Q: How does a small helical binder grip a surface where acidic side chains, which favor water, lie beside greasy ones, which favor burial? The target is a bacterial phosphotransferase.

Its sequence: MHDAAIHIRSATEADVEAVFHIRTSVKENHLSLEQMAAMGITPDAIREAIAAESCAWLAKADGKAVGFAMVDAEEGCVFAAFVLPEWEGRGLGRRLMAEAEASLFRRHETIWLETDGRSRASGFYAHLGWMPAATSGNGDVRFEKKRPRPGE

The starting minibinder, 63 residues long: MTRAEKRQLLREARTAMRYKRRYFRRYREENGLGEDSEPSRAFRATMKRYKKAYDELKEEVDQ

Backbone model:
């Protein structure tokens, strides 16, 4: 039995369509293209972000993009981490987050993300060492993580 | 959309608008564009449209 070859790499502008395919193919936190476009979340917007900075990573299996993560390096935050349903449970989310975190910690002492406090994603981030720091009235939670000290 | 899905969209929209404002600020500076230039007016109109959609969705969530 041959295991799939899995690689994590930086995303480029050529990967924007794959990013959107993954984003619209997940079952948890699903959003349609129409819903996203109405709010300015479009292929052009993602292309602009990638062109402006090295802010995205892909997980690839057997030549296909199966997950991605994106950050806002100026803000110090992770704003996307998604893996296709059939590729969940293989540690790809953790590997994508490791790239995102390393990138953000080059510029920031404390990094953050927001998510639904009652979702499975909250447990995932807590397992990776993110700590809740604030809860909004609508149930969103801001998680934070501090740069590891040398020797930790 | 469920309430959780609406909240997710609002979070992603805030990030997208932040990126678009940052991108256009750099573009304007690099090209010496004034606030009354055609690209600047078009950008403001686009962002106003996105803000309106955002505010309408947020009102649905807050009800």
């Amino acid at each position: 039995m041959h295991d799939a070859a899995i690689h994590i790499r930086s995303a480029t502008e050529a990967d924007v369509e794959a990013v959107f395919h993954i984003r619209t193919s997940v079952k948890e936190n699903h959003l349609s293209l129409e819903q996203m476009a109405a709010m300015g979340i479009t292929p052009d917007a993602i292309r602009e972000a990638i062109a402006a900075e090295s802010c995205a990573w892909l997980a690839k299996a057997d030549g296909k993009a199966v997950g991605f993560a994106m950050v806002d390096a100026e803000e110090g935050c992770v704003f996307a981490a998604f893996v296709l349903p059939e590729w969940e449970g293989r540690g790809l989310g953790r590997r994508l987050m490791a790239e995102a975190e390393a990138s953000l910690f080059r510029r920031h002492e404390t990094i953050w993300l927001e998510t639904d406090g009652r979702s499975r994603a909250s447990g995932f981030y807590a397992h990776l060492g993110w700590m809740p720091a604030a809860t909004s009235g609508n149930g969103d939670v801001r998680f934070e993580k501090k740069r590891p000290r040398p020797g930790e | 959309m469920t309430r959780a899905e609406k909240r997710q969209l609002l979070r992603e929209a805030r990030t997208a608008m932040r990126y678009k404002r940052r991108y256009f600020r750099r573009y304007r500076e690099e090209n010496g564009l004034g606030e009354d230039s055609e690209p600047s007016r078009a950008f403001r109109a686009t962002m106003k449209r996105y803000k309106k959609a955002y505010d309408e969705l947020k009102e649905e969530v807050d009800q």

A: The binder lays its first helix across the site, offering both charged and nonpolar side chains, while its second helix covers the target's Met39. All structures and outcomes here come from computation, not from experiment. Each round alters the incumbent, the best design so far.

Q: What comes of changing binder Glu5 to Arg and Arg22 to Glu?

A: Glu5 grazes target His30 and Leu31, while Arg22 forms salt bridges with Asp72 and Glu74. Predicted binding is unchanged, so the starting design stays. Both new residues face like charges, Arg5 near target Arg23 and Glu22 near Glu74, and the contacts don't explain why that is tolerated.

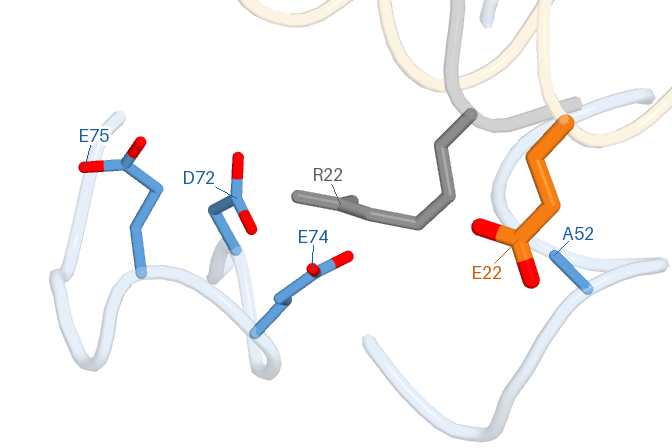
Arg22 to Glu, with the old side chain gray, the new one orange, and target residues including Asp72 and Glu74 blue. Each close-up shows one of several predicted models, with close polar atoms joined by dashes; the text goes by what most predictions agree on, which may be fewer bonds.

Q: And Tyr19 to Met?

A: Tyr19 lies against target Ala49, Asp72 and Phe79, hydrogen bonding to Glu53 and the Val71 backbone. Predicted affinity rises, making this the incumbent. Met19 rests on Asp72, and binder Tyr23 now reaches Ala49 and Ala52 and takes over the bond to Glu53. The slimmer, flexible side chain may let that neighbor settle in.

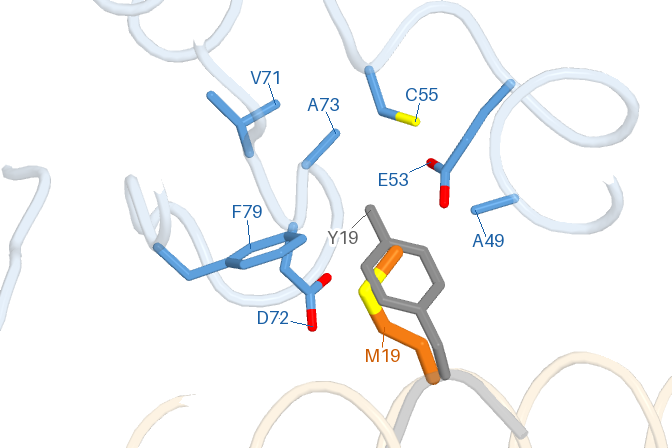
Tyr19 to Met among target Ala49, Glu53, Asp72 and Phe79.

Q: With Met19 in place, what about Arg18 to Met?

A: Arg18 pairs with target Asp72 and leans on Glu75. Predicted binding holds level, and the change is not kept. Methionine retains only the Glu75 contact, suggesting that the salt bridge adds little.

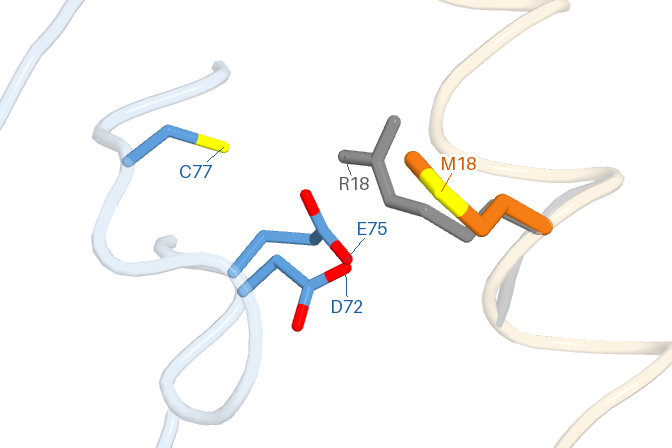
Arg18 to Met near target Asp72, Glu75 and Cys77.

Q: Suppose Arg7 goes to Lys and Tyr23 to Asn?

A: Arg7 bridges to target Asp116 and Asp140 and bonds to the Asn138 backbone; Tyr23 touches Glu48, Ala49, Ala52 and Glu53. The pair is expected to make no difference, so the incumbent stands. Lysine reproduces those arginine interactions, but Asn23 only brushes the target, a loss with no evident net cost.

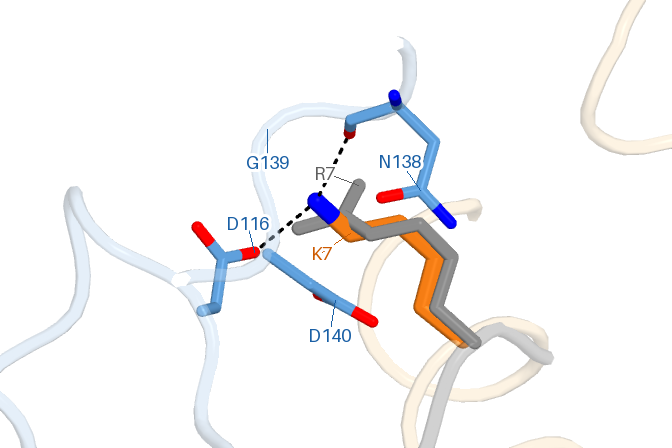
Arg7 to Lys beside target Asp116, Asn138 and Asp140.

Q: How do Met19 to Asn and Tyr54 to Val fare?

A: Met19 contacts target Asp72, and Tyr54, on the second helix, covers Met39. Predicted binding is reduced, and both are dropped. Val54 still meets Met39, but Asn19 hardly reaches the target, and binder Arg14 loses its bridge to Glu114. Less nonpolar coverage at either position could be responsible.

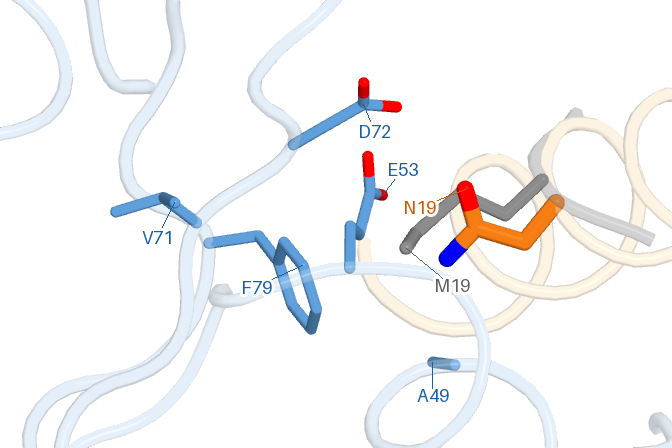
Met19 to Asn facing target Ala49, Asp72 and Phe79.

Q: What does Tyr23 to Glu do?

A: The tyrosine lies along the target helix bearing Glu48 and bonds to Glu53. Predicted affinity is unchanged, so Tyr23 remains. Glu23 sits near the like charge of Glu48 but bonds to the Ala49 backbone, while binder Arg7 gains contacts with Asp116 and Gly139. Gains and losses may cancel.

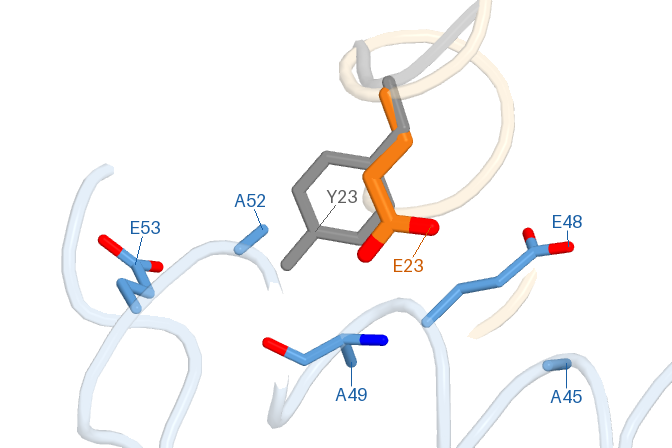
Tyr23 to Glu alongside target Glu48, Ala49 and Glu53.

Q: And Arg7 to Asp with Ala13 to Ser?

A: Arg7 pairs with target Asp116 and Asp140, and Ala13 sits against Met39. Predicted binding stays about the same, and neither is adopted. Asp7 gives up both bridges and faces Asp140, whereas Ser13 hydrogen bonds to the Met39 backbone. Either that bond compensates or the bridges matter little.

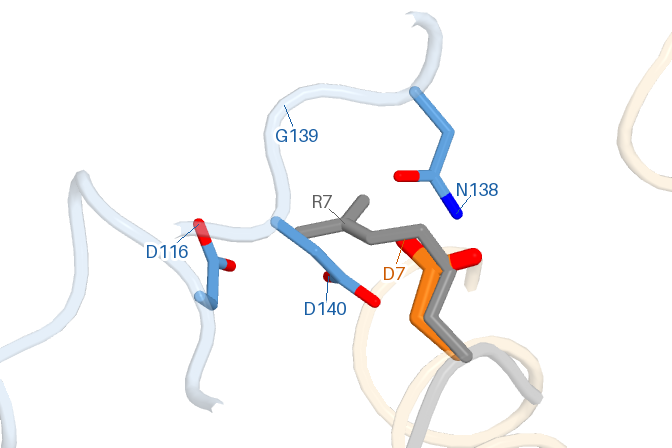
Arg7 to Asp near target Asp116 and Asp140.

Q: What about Ala13 to Leu with Lys20 to Ser?

A: Ala13 touches target Met39, and Lys20 pairs with Glu48. Predicted affinity falls sharply, so both are discarded. Leu13 still touches Met39, but Ser20 has no lasting partner, and binder Leu9, Met19 and Tyr23 each lose a contact. Leucine may wedge the helix away, though the lost bridge could also contribute.

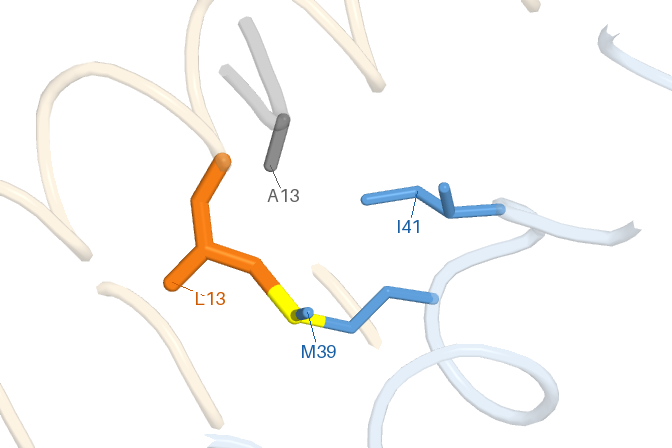
Ala13 to Leu against target Met39 and Ile41.

Q: How about Arg18 to His?

A: Arg18 still has its bridge to target Asp72 and its contact with Glu75. Predicted binding is unchanged, as is the incumbent. Histidine makes no stable contact, which again suggests that this position contributes little.

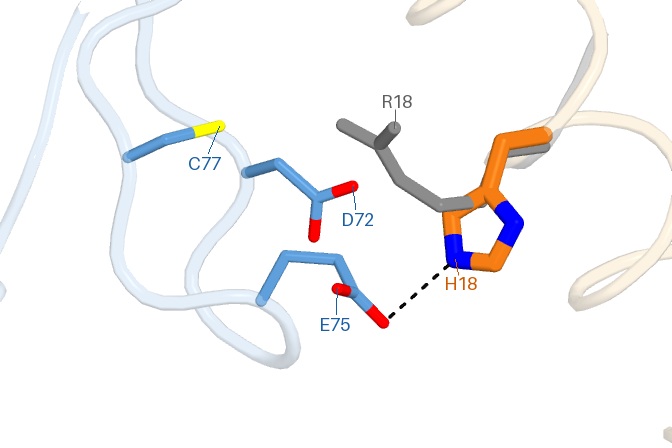
Arg18 to His near target Asp72 and Glu75.

Q: What follows from Arg22 to Ile and Tyr54 to Phe?

A: Arg22 bridges target Asp72 and Glu74, while Tyr54 rests on Met39. Together the changes are expected to hurt, and are not kept. Ile22 touches Glu74 without pairing charges, and Phe54 stays on Met39. Losing these bridges is tolerated in the first round, so the missing hydroxyl may matter, but neither change is isolated.

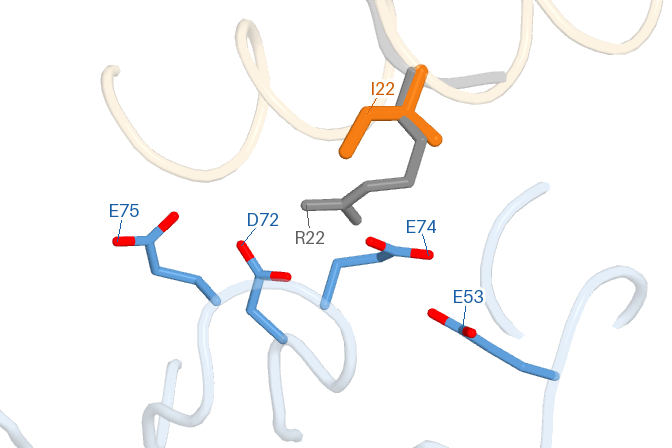
Arg22 to Ile beside target Asp72 and Glu74.

Q: And Leu9 to Gln with Arg22 to Glu?

A: Leu9 nestles among target Leu31, Gln35, Met36 and Met39, and Arg22 holds its two bridges. Predicted binding is greatly reduced, so the incumbent stays. Gln9 bonds to the Gln35 backbone but loses Met36, Glu22 faces Glu74, and binder Tyr23 loses much of its hold. Since Glu22 is tolerated earlier, a polar amide in a greasy patch is the likelier culprit, although the surrounding sequence differs.

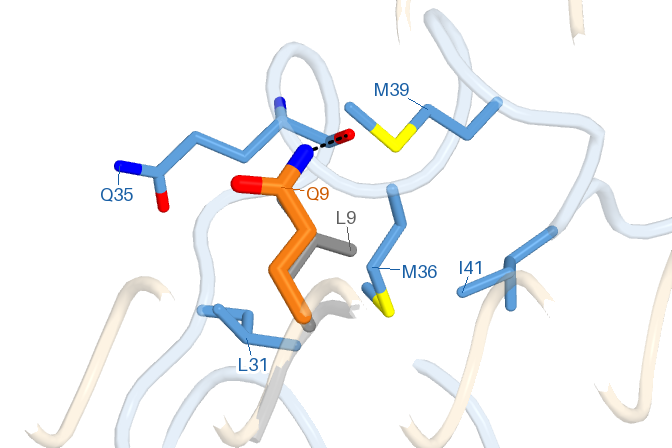
Leu9 to Gln among target Leu31, Gln35, Met36 and Met39.

Q: What happens with Arg14 to Tyr?

A: Arg14 forms a salt bridge with target Glu114. Predicted affinity holds steady, and arginine stays. Tyrosine finds no consistent partner, so this bridge looks dispensable, perhaps because water serves both charges nearly as well.

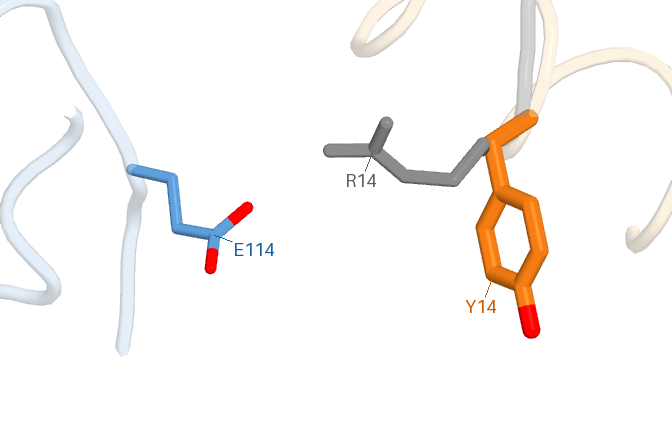
Arg14 to Tyr near target Glu114.

Q: And with Arg26 to Ile?

A: Arg26 pairs with target Glu74. The change is expected neither to help nor to hurt, and is left out. Ile26 has no lasting contact, but binder Arg22 also serves Glu74, possibly making a second arginine redundant.

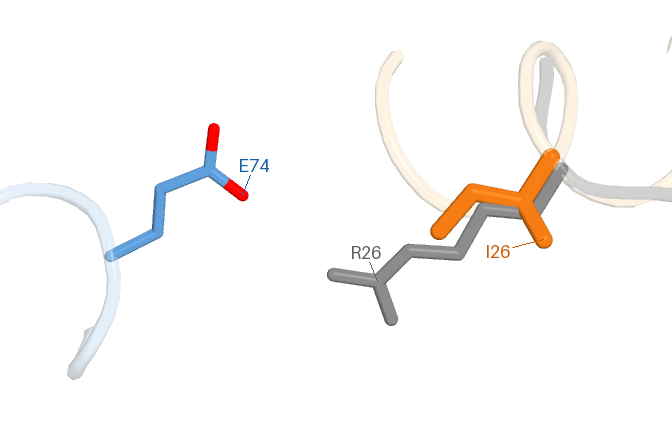
Arg26 to Ile near target Glu74.

Q: How do Ala13 to Gly and Thr15 to Ala fare?

A: Ala13 meets target Met39, and Thr15 meets Phe79. Predicted binding is improved, and both enter the incumbent. Gly13 only skims Met39 and Ile41, Ala15 keeps the Phe79 contact, and binder Arg7 gains a bond to the Gly139 backbone. Glycine usually costs helix stability, but smaller side chains may let this helix seat better. Either change could account for the gain.

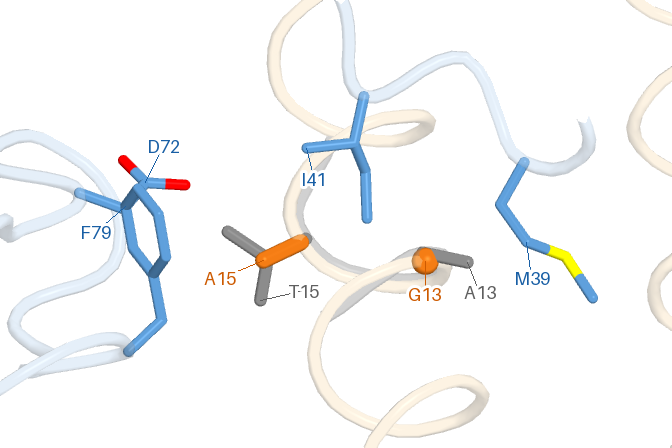
Ala13 to Gly and Thr15 to Ala, with target Met39, Ile41 and Phe79.

Q: From there, what does Ala16 to Val do?

A: Ala16 scarcely reaches target Met39, Gly40 and Ile41. Predicted affinity rises, and valine is carried forward. It touches both Ile41 and Phe79, probably filling a nonpolar gap with its two extra methyl groups. Binder Arg22 also gains a bridge to Glu53.

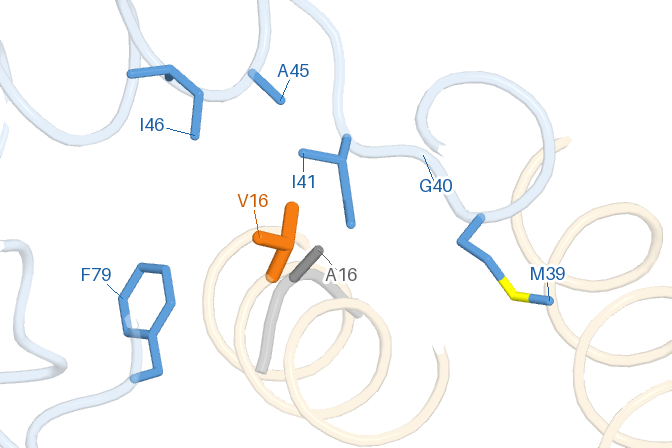
Ala16 to Val near target Ile41 and Phe79.

Q: What about Ala53 to Met?

A: Ala53, on the binder's second helix, grazes target Ala38 and Met39. Predicted binding is unchanged, so alanine remains. Methionine touches them just as lightly, and its extra length apparently buries little.

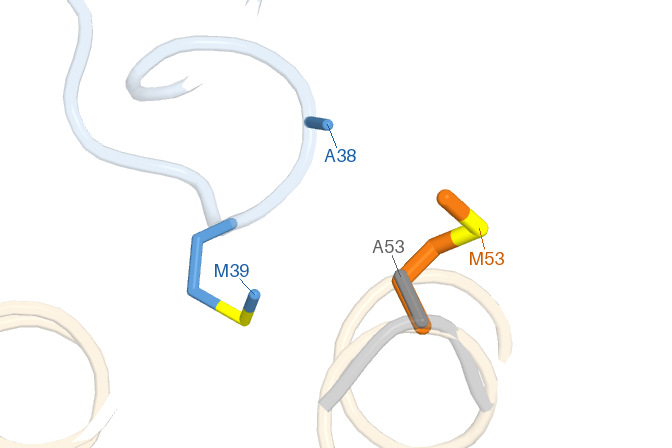
Ala53 to Met beside target Ala38 and Met39.

Q: And Glu5 to Asn with Leu9 to Phe?

A: Glu5 brushes the target loop from Asn29 to Leu31, while Leu9 contacts Leu31, Gln35 and Met39. Predicted affinity stays level, and neither is retained. Asn5 bonds to the His30 backbone, and Phe9 adds Met36 and Ile41, though some contacts elsewhere disappear. The patch seems to accept a larger nonpolar group.

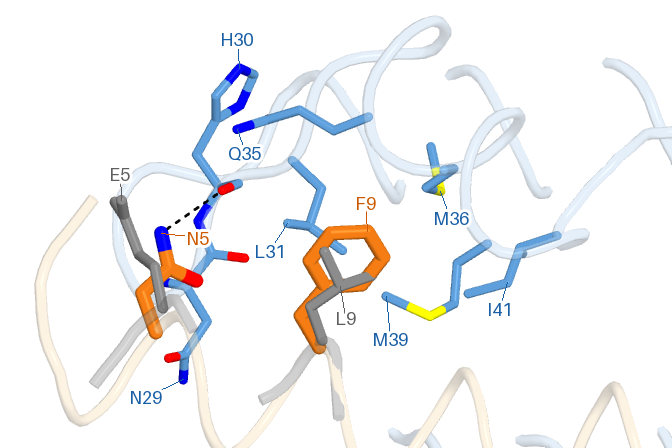
Leu9 to Phe and Glu5 to Asn, with target His30, Leu31, Met36 and Ile41.

Q: Suppose Glu12 goes to Tyr?

A: Glu12 forms a salt bridge with target Arg23 and touches Phe82. Predicted binding is reduced, so glutamate stays. Tyrosine reaches Met36, Ile41 and Phe79, but the bridge is gone and binder Val16 loses Phe79. The new packing probably cannot repay those losses.

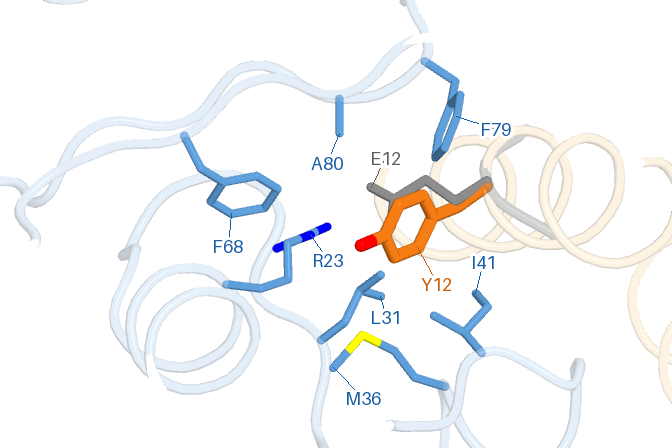
Glu12 to Tyr among target Arg23, Met36, Ile41 and Phe79.

Q: And Gly13 to Ile?

A: Gly13 lies just within reach of target Met39 and Ile41. Predicted affinity falls, and glycine is kept. Isoleucine presses on both, while binder Leu9 loses Gln35 and binder Tyr54 loses Met39. Bulk here seems to displace neighboring contacts, consistent with the leucine round.

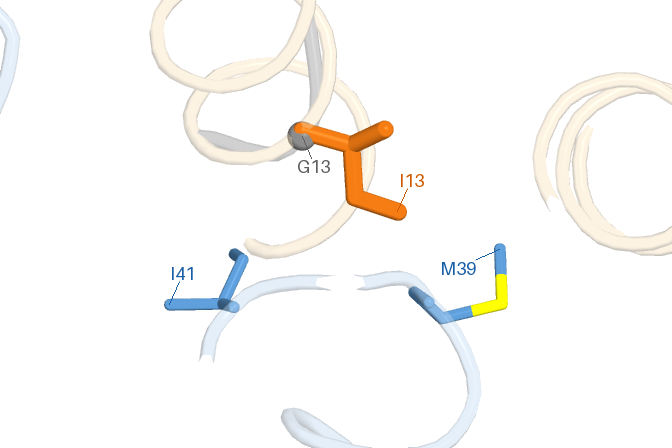
Gly13 to Ile against target Met39 and Ile41.

Q: Which design comes out best overall?

A: It combines Tyr19 to Met, Ala13 to Gly, Thr15 to Ala and Ala16 to Val. Its predicted binding is greatly improved over the start, and its interface is modelled with confidence.

Its sequence: MTRAEKRQLLREGRAVMRMKRRYFRRYREENGLGEDSEPSRAFRATMKRYKKAYDELKEEVDQ

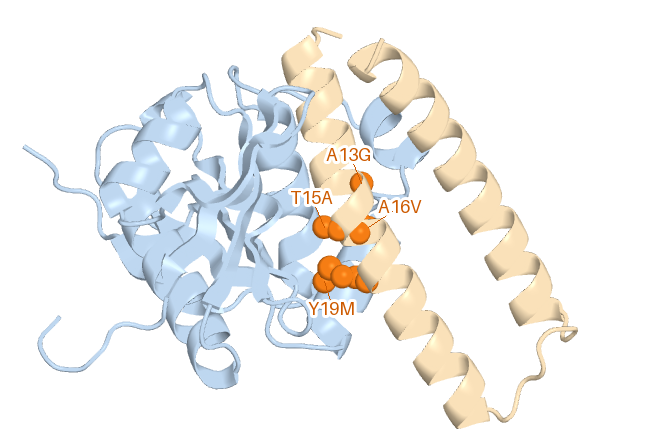
The final complex, with the target pale blue, the binder pale orange, and side chains that differ from the start as orange spheres.

Q: So what does this target want from a binder?

A: The predictions favor a closely fitted nonpolar face on the first helix. That means leucine or phenylalanine at binder position 9 for the patch around target Leu31 and Met39, valine at 16 against Ile41 and Phe79, and methionine at 19. They favor small residues at 13 and 15, although glycine and alanine there are assessed only together. Tyr54 on the second helix is worth keeping over target Met39, with the caveat that both of its replacements come with another change.

Among the binder's charges, Glu12 opposite target Arg23 has the clearest support. Arginines complement the acidic surroundings, but those at 14, 18 and 26 can each be replaced without predicted cost, and the need for Arg22 is unresolved. The predictions argue against bulk at 13, against trading Glu12 for tyrosine and, less certainly, against polar amides at 9 and 19.